The starting design is a 77-residue minibinder against the ribonuclease VapC from Gammaproteobacteria. All structures and binding effects described here come from computation, and none has been measured.

Target sequence: MSSAPAYLLDTNILSDLVRNPQGVMAERITDAGESTVCTSIMVAAEIRYAAEKSGSISLADRVDLLLSAIDVLPLKAPADRRCGQLRHHLTRQGTPIGPNDLLIAAHALSAELTLVTANVKEFSRVPALAVENWLRHYP

Starting design: GLTPAEKKRALEAIDRFKRFLEIAYDGASEEVRKIRNSGTPNSPGNLAKIAHYQAFMRKYYARYQELTREKAAVEAN

The binder meets the target with two helices. On helix 1, F20 rests against the target's L17, A26 and I29, with F17 beside it on I29, G33 and E34, and L21 on T30. Binder R16 lies along target S68, A69 and D71, while binder R19 and I23 both reach L65.

Helix 2 faces an acidic stretch of the target. Binder K59 forms salt bridges with E27 and D31, and binder R63 forms one with E34, which also has the like charge of binder E70 nearby. Binder F56 and Y60 lie against E27 and T30 respectively, and binder E31 and Y53 touch the target's loop residue Q22.

## Step 1: R16K

With R16K, the binder is predicted to bind more strongly than the starting design. The arginine on helix 1 lay against target S68, A69 and D71. The lysine keeps the first two and trades D71 for L65. Nearby, binder F17 gains contact with A69, and binder F20 and A24 with P21. Lysine retains the positive charge with a slimmer tip, which may let the helix settle closer. R16K is carried forward.

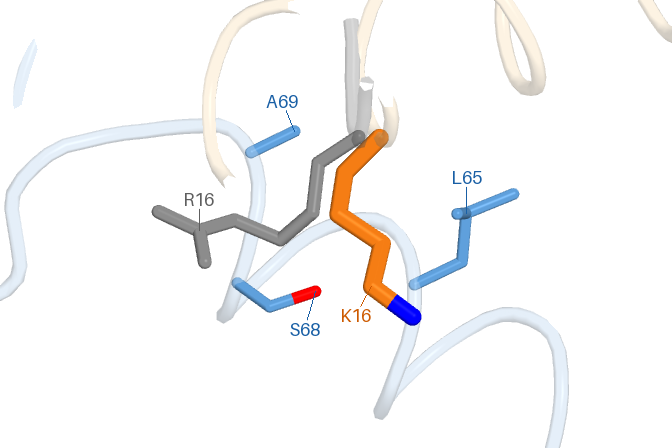
R16K near target L65, S68 and A69, with the old binder laid onto the new pose, the old side chain in gray, the new one in orange and target residues in blue. In every panel, a dashed line is a polar contact in that particular model; the text counts only contacts that most of the models share.

## Step 2: I23L and R63P

The predicted consequence of I23L with R63P is a large loss in complex formation. Binder I23 touched target P21, while R63 lay on T30 and paired with E34. The variant has no reliable pose from which to read new contacts. Proline removes the charge and tends to disrupt a helix, making it the likelier culprit, though this step alone cannot separate the two mutations.

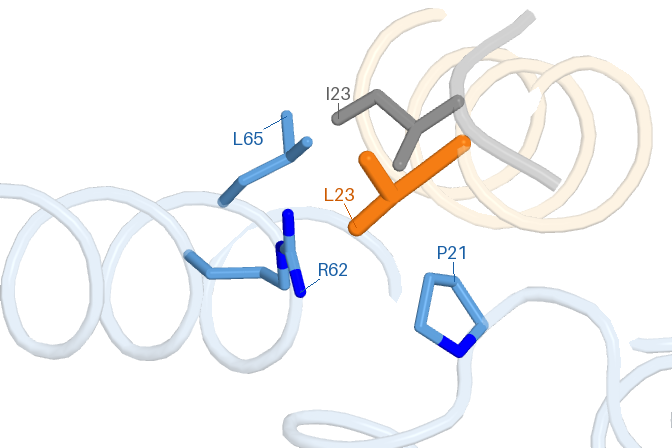
I23L, overlaid on the running best's pose, near target P21, R62 and L65.

## Step 3: R19Y

For the R19Y variant, the computed affinity declines. Both side chains rest on target L65 from helix 1, so the contacts do not explain the drop. The flexibility or charge of arginine may suit this position better than a rigid ring. The running best keeps R19.

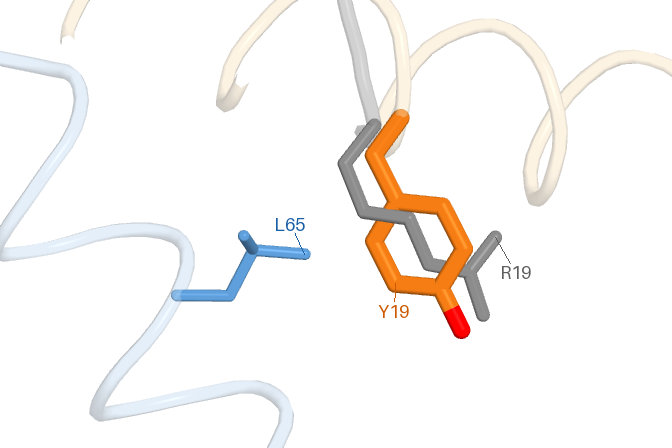
R19Y beside target L65.

## Step 4: R19W and R63N

Carrying R19W and R63N, the binder is expected to bind far more weakly than the running best. No dependable placement emerges. Tryptophan puts another ring against target L65, where tyrosine already fared poorly. Asparagine is neutral and shorter than arginine, so it cannot reproduce the salt bridge to target E34. Either or both could be responsible.

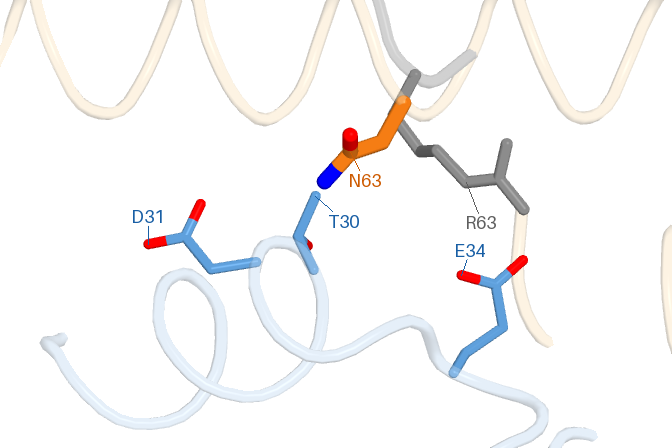
R63N, overlaid on the running best's pose, near target T30, D31 and E34.

## Step 5: I23L

I23L alone makes essentially no difference to modelled complex formation. Leucine keeps the contact that isoleucine made with target P21 and adds L65, so this spot seems to accept either aliphatic shape. That points to R63P as the main cause of the loss in step 2. The running best retains I23.

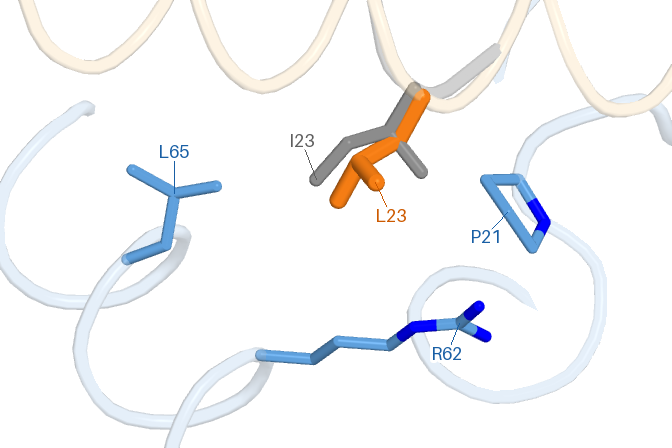
I23L among target P21, R62 and L65.

## Step 6: A24E

For A24E, the predicted affinity falls sharply. The small alanine on helix 1 sat against target P21, and with glutamate the complex has no well-defined arrangement. A longer, charged side chain would probably have to shed water against a nonpolar proline ring, with little to compensate. A24 stays.

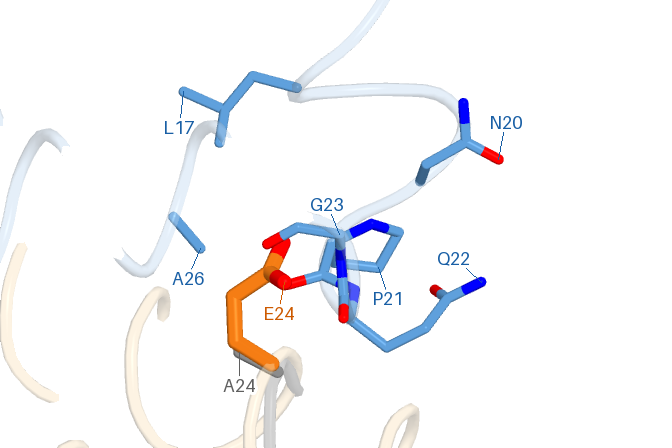
A24E, overlaid on the running best's pose, near target L17, P21, Q22 and A26.

## Step 7: F20H

The F20H binder is predicted to bind much more weakly than the running best. Phenylalanine covered a hydrophobic patch made of target L17, P21 and A26, and the histidine variant cannot be placed with confidence. Histidine is aromatic too, but it is smaller and its ring nitrogens seek hydrogen bonds that those side chains cannot offer. The patch appears to need a nonpolar partner.

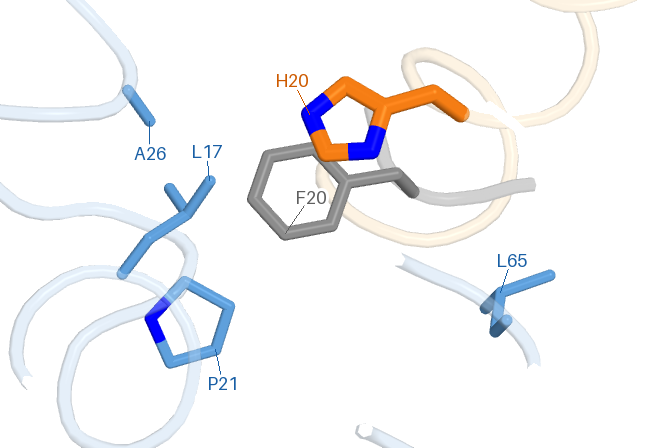
F20H with target L17, P21, A26 and L65.

## Step 8: F17Y

F17Y brings a computed gain in complex formation. The ring on helix 1 keeps its contacts with target I29, E34 and A69, and the new hydroxyl allows a hydrogen bond to T30. Farther along, binder R9 gains hydrogen bonds to the backbone of target S68 and I70. Tyrosine plausibly suits this mixed surface because it adds a polar partner without giving up the ring. F17Y joins R16K in the running best.

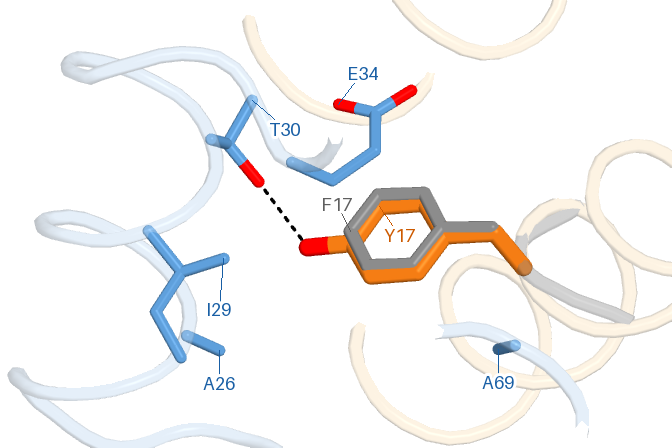
F17Y among target A26, I29, T30, E34 and A69.

## Step 9: A28T and Y53L

For the variant with A28T and Y53L, the expected affinity drops steeply. Binder A28, on helix 1, and Y53, on helix 2, only grazed target Q22, so the old contacts hardly explain the result, and no trustworthy new pose appears. The mutations may disturb how the binder's own helices fit together, but neither is tested alone.

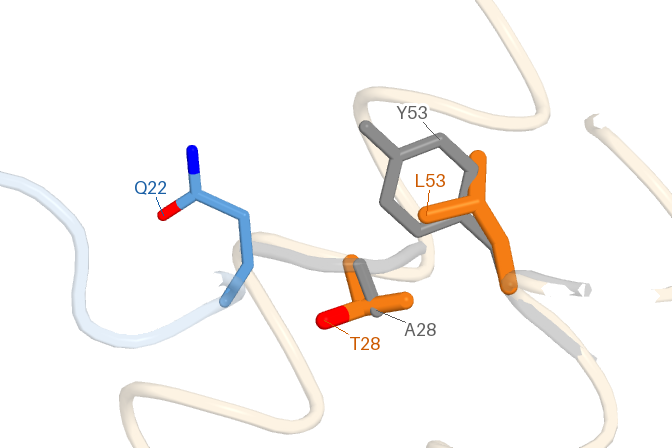
A28T and Y53L, overlaid on the running best's pose, near target Q22.

## Step 10: K59V

With K59V, the binder is modelled as binding far more weakly than the running best. Lysine reached from helix 2 to form salt bridges with both target E27 and D31. The valine variant finds no convincing position on the target. A short, neutral side chain leaves both carboxylates without their partner, which is the likely cost.

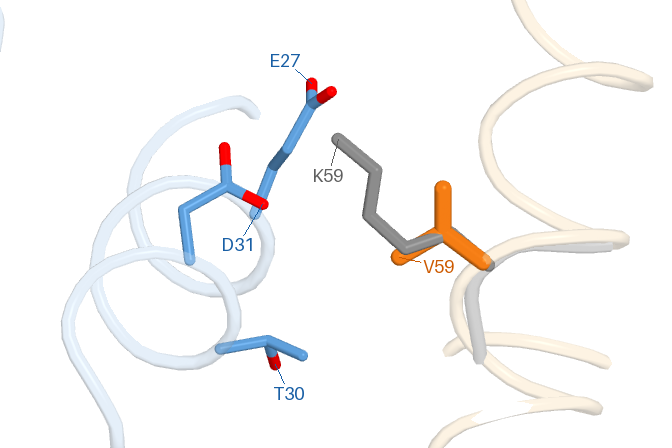
K59V, overlaid on the running best's pose, near target E27, T30 and D31.

## Step 11: F20V and Y53N

Together, F20V and Y53N cause a large predicted loss in complex formation, and the binding mode becomes uncertain. Valine is nonpolar but probably too short to span target L17, P21 and A26 as F20 did. Binder Y53 only brushed Q22, yet it was also replaced in the unfavorable step 9, so the loss cannot be assigned to F20V alone.

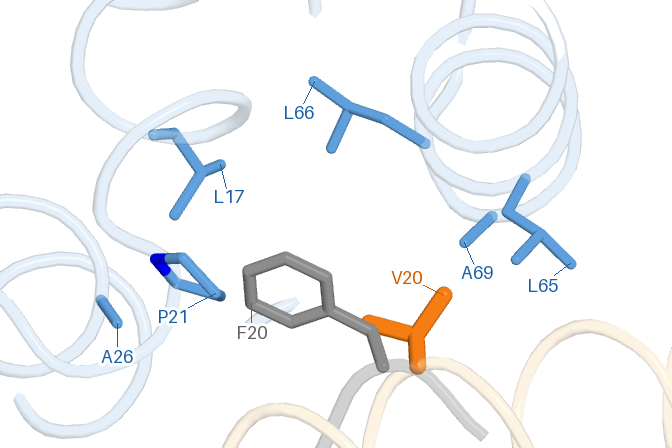
F20V with target L17, P21, A26, L65, L66 and A69.

## Step 12: R9L and R19F

For R9L with R19F, the computed affinity declines greatly. There is no reliable model of the new interface. A leucine side chain cannot donate the hydrogen bonds that binder R9 made to the backbone of target S68 and I70. Phenylalanine is another aromatic replacement for R19 at target L65, following tyrosine and tryptophan. The share of each mutation is unknown.

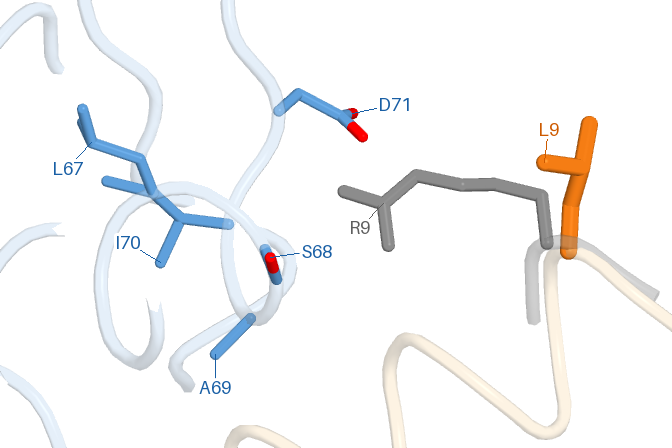
R9L, overlaid on the running best's pose, near target S68, A69, I70 and D71.

## Step 13: A24V and G27A

With A24V and G27A, the binder is predicted to bind much more strongly than the running best. The pose shifts. Binder position 24 moves from target P21 to A26, and the alanine at binder position 27 rests on P21 and Q22, where glycine scarcely reached Q22.

The shift extends along helix 1. Binder K16 leaves target L65, meets I70 and forms a salt bridge with D71, while binder Y17 gains S35. Binder R9 loses its backbone hydrogen bonds, so this pose does without them.

Both mutations add a little nonpolar bulk, which may fill space beside the target's loop, and alanine also favors a helix more than glycine does. Neither can take the credit alone, and both are carried forward.

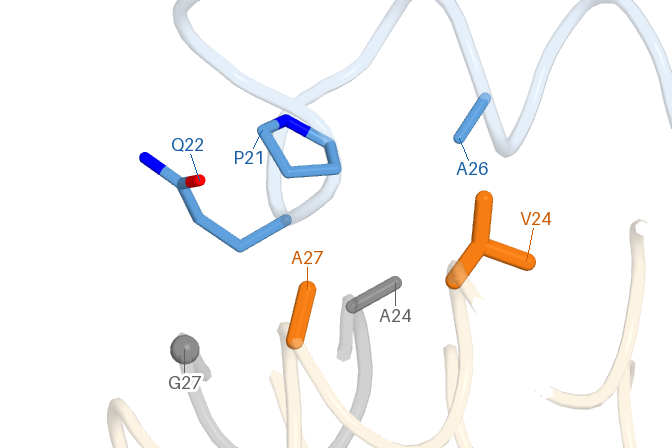
A24V and G27A beside target P21, Q22 and A26.

## Step 14: F56Y and R63L

The modelled effect of F56Y with R63L is a large loss in complex formation. On helix 2, F56 lay against target V24 and E27, and tyrosine keeps only E27. Leucine at binder position 63 gives up the salt bridge to E34 and makes only slight contact with T30.

Binder Y17 also loses target S35 and D71, including a hydrogen bond to D71. A new hydrogen bond from binder H52 to target E27 and a contact between binder E70 and target M1 do not make up for the losses. The missing salt bridge is a plausible cause, but F56Y may contribute. Neither mutation is kept.

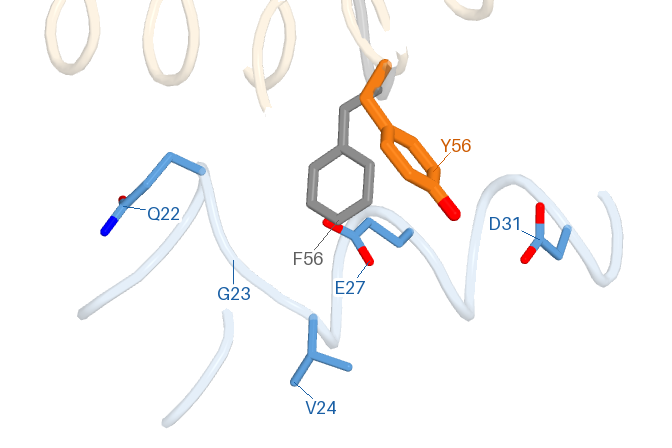
F56Y near target Q22, G23, V24, E27 and D31.

## Step 15: K16Y

For K16Y, the predicted affinity is far lower. Lysine lay along target A69 and I70 and paired with D71, whereas the tyrosine variant has no clear pose. A bulky neutral ring cannot make that salt bridge and may crowd the surface. Along with step 1, this suggests a preference for a slender, positive side chain here.

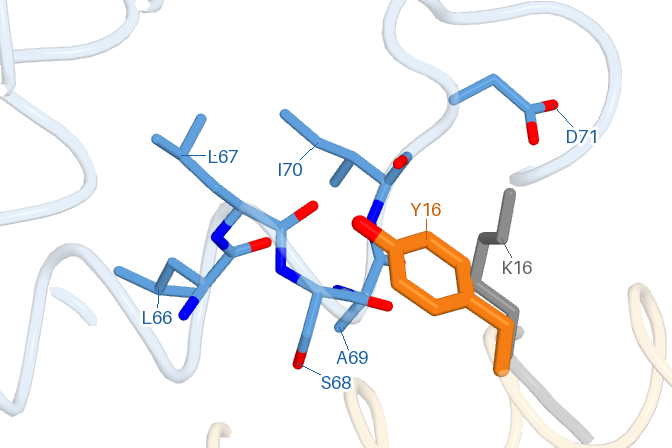
K16Y, overlaid on the running best's pose, near target S68, A69, I70 and D71.

## Step 16: K59E

The K59E binder is expected to bind much more weakly than the running best. Lysine touched target T30 and bridged E27 and D31, and with glutamate no credible complex is obtained. The mutation would put a negative charge beside two others. Since neutral valine also fared badly, the lost attraction probably matters as well as any repulsion.

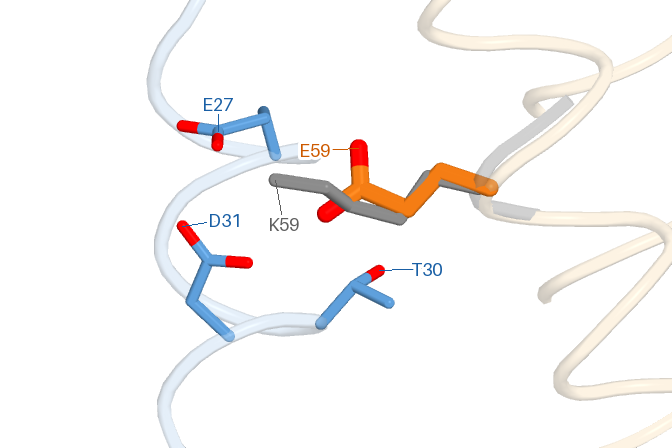
K59E, overlaid on the running best's pose, near target E27, T30 and D31.

## What the target wants

The best design overall comes from step 13 and carries R16K, F17Y, A24V and G27A. It is predicted to bind far more strongly than the start, with a confidently modelled interface.

Final design: GLTPAEKKRALEAIDKYKRFLEIVYDAASEEVRKIRNSGTPNSPGNLAKIAHYQAFMRKYYARYQELTREKAAVEAN

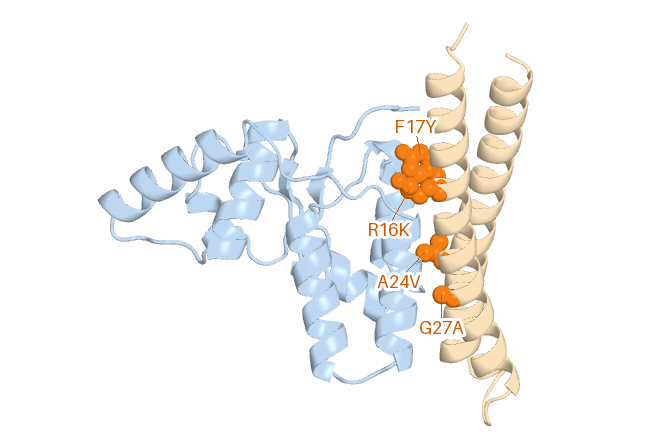
The whole final complex, with the target in pale blue, the binder in pale orange and the side chains that differ from the start as orange spheres.

On helix 1, the predictions favor a large nonpolar ring at binder position 20, where phenylalanine now covers target L17, A26, I29, A69 and I70. They favor lysine at 16 and tyrosine at 17, which end up engaging target D71 through a salt bridge and a hydrogen bond respectively. Arginine remains preferred at 19, now touching target A69 and bonding to the backbone of S68. Small nonpolar side chains suit the surface around target P21, Q22 and A26, with valine at binder position 24 and alanine at 27 supported as a pair. Position 23 accepted isoleucine or leucine in the earlier pose.

On helix 2, they favor positive charge facing the target's acidic stretch. The evidence is clearest for binder K59 against E27 and D31. Binder R63 against E34 also looks worth keeping, as do binder Y53 and F56, although these three were only changed alongside other mutations. Binder Y60, which covers target A26, E27 and T30, is untested.

The predictions argue against a polar ring at binder position 20, an acid at 24 or 59, a short neutral side chain at 59, aromatic replacements at 16 or 19, and proline at 63 within helix 2.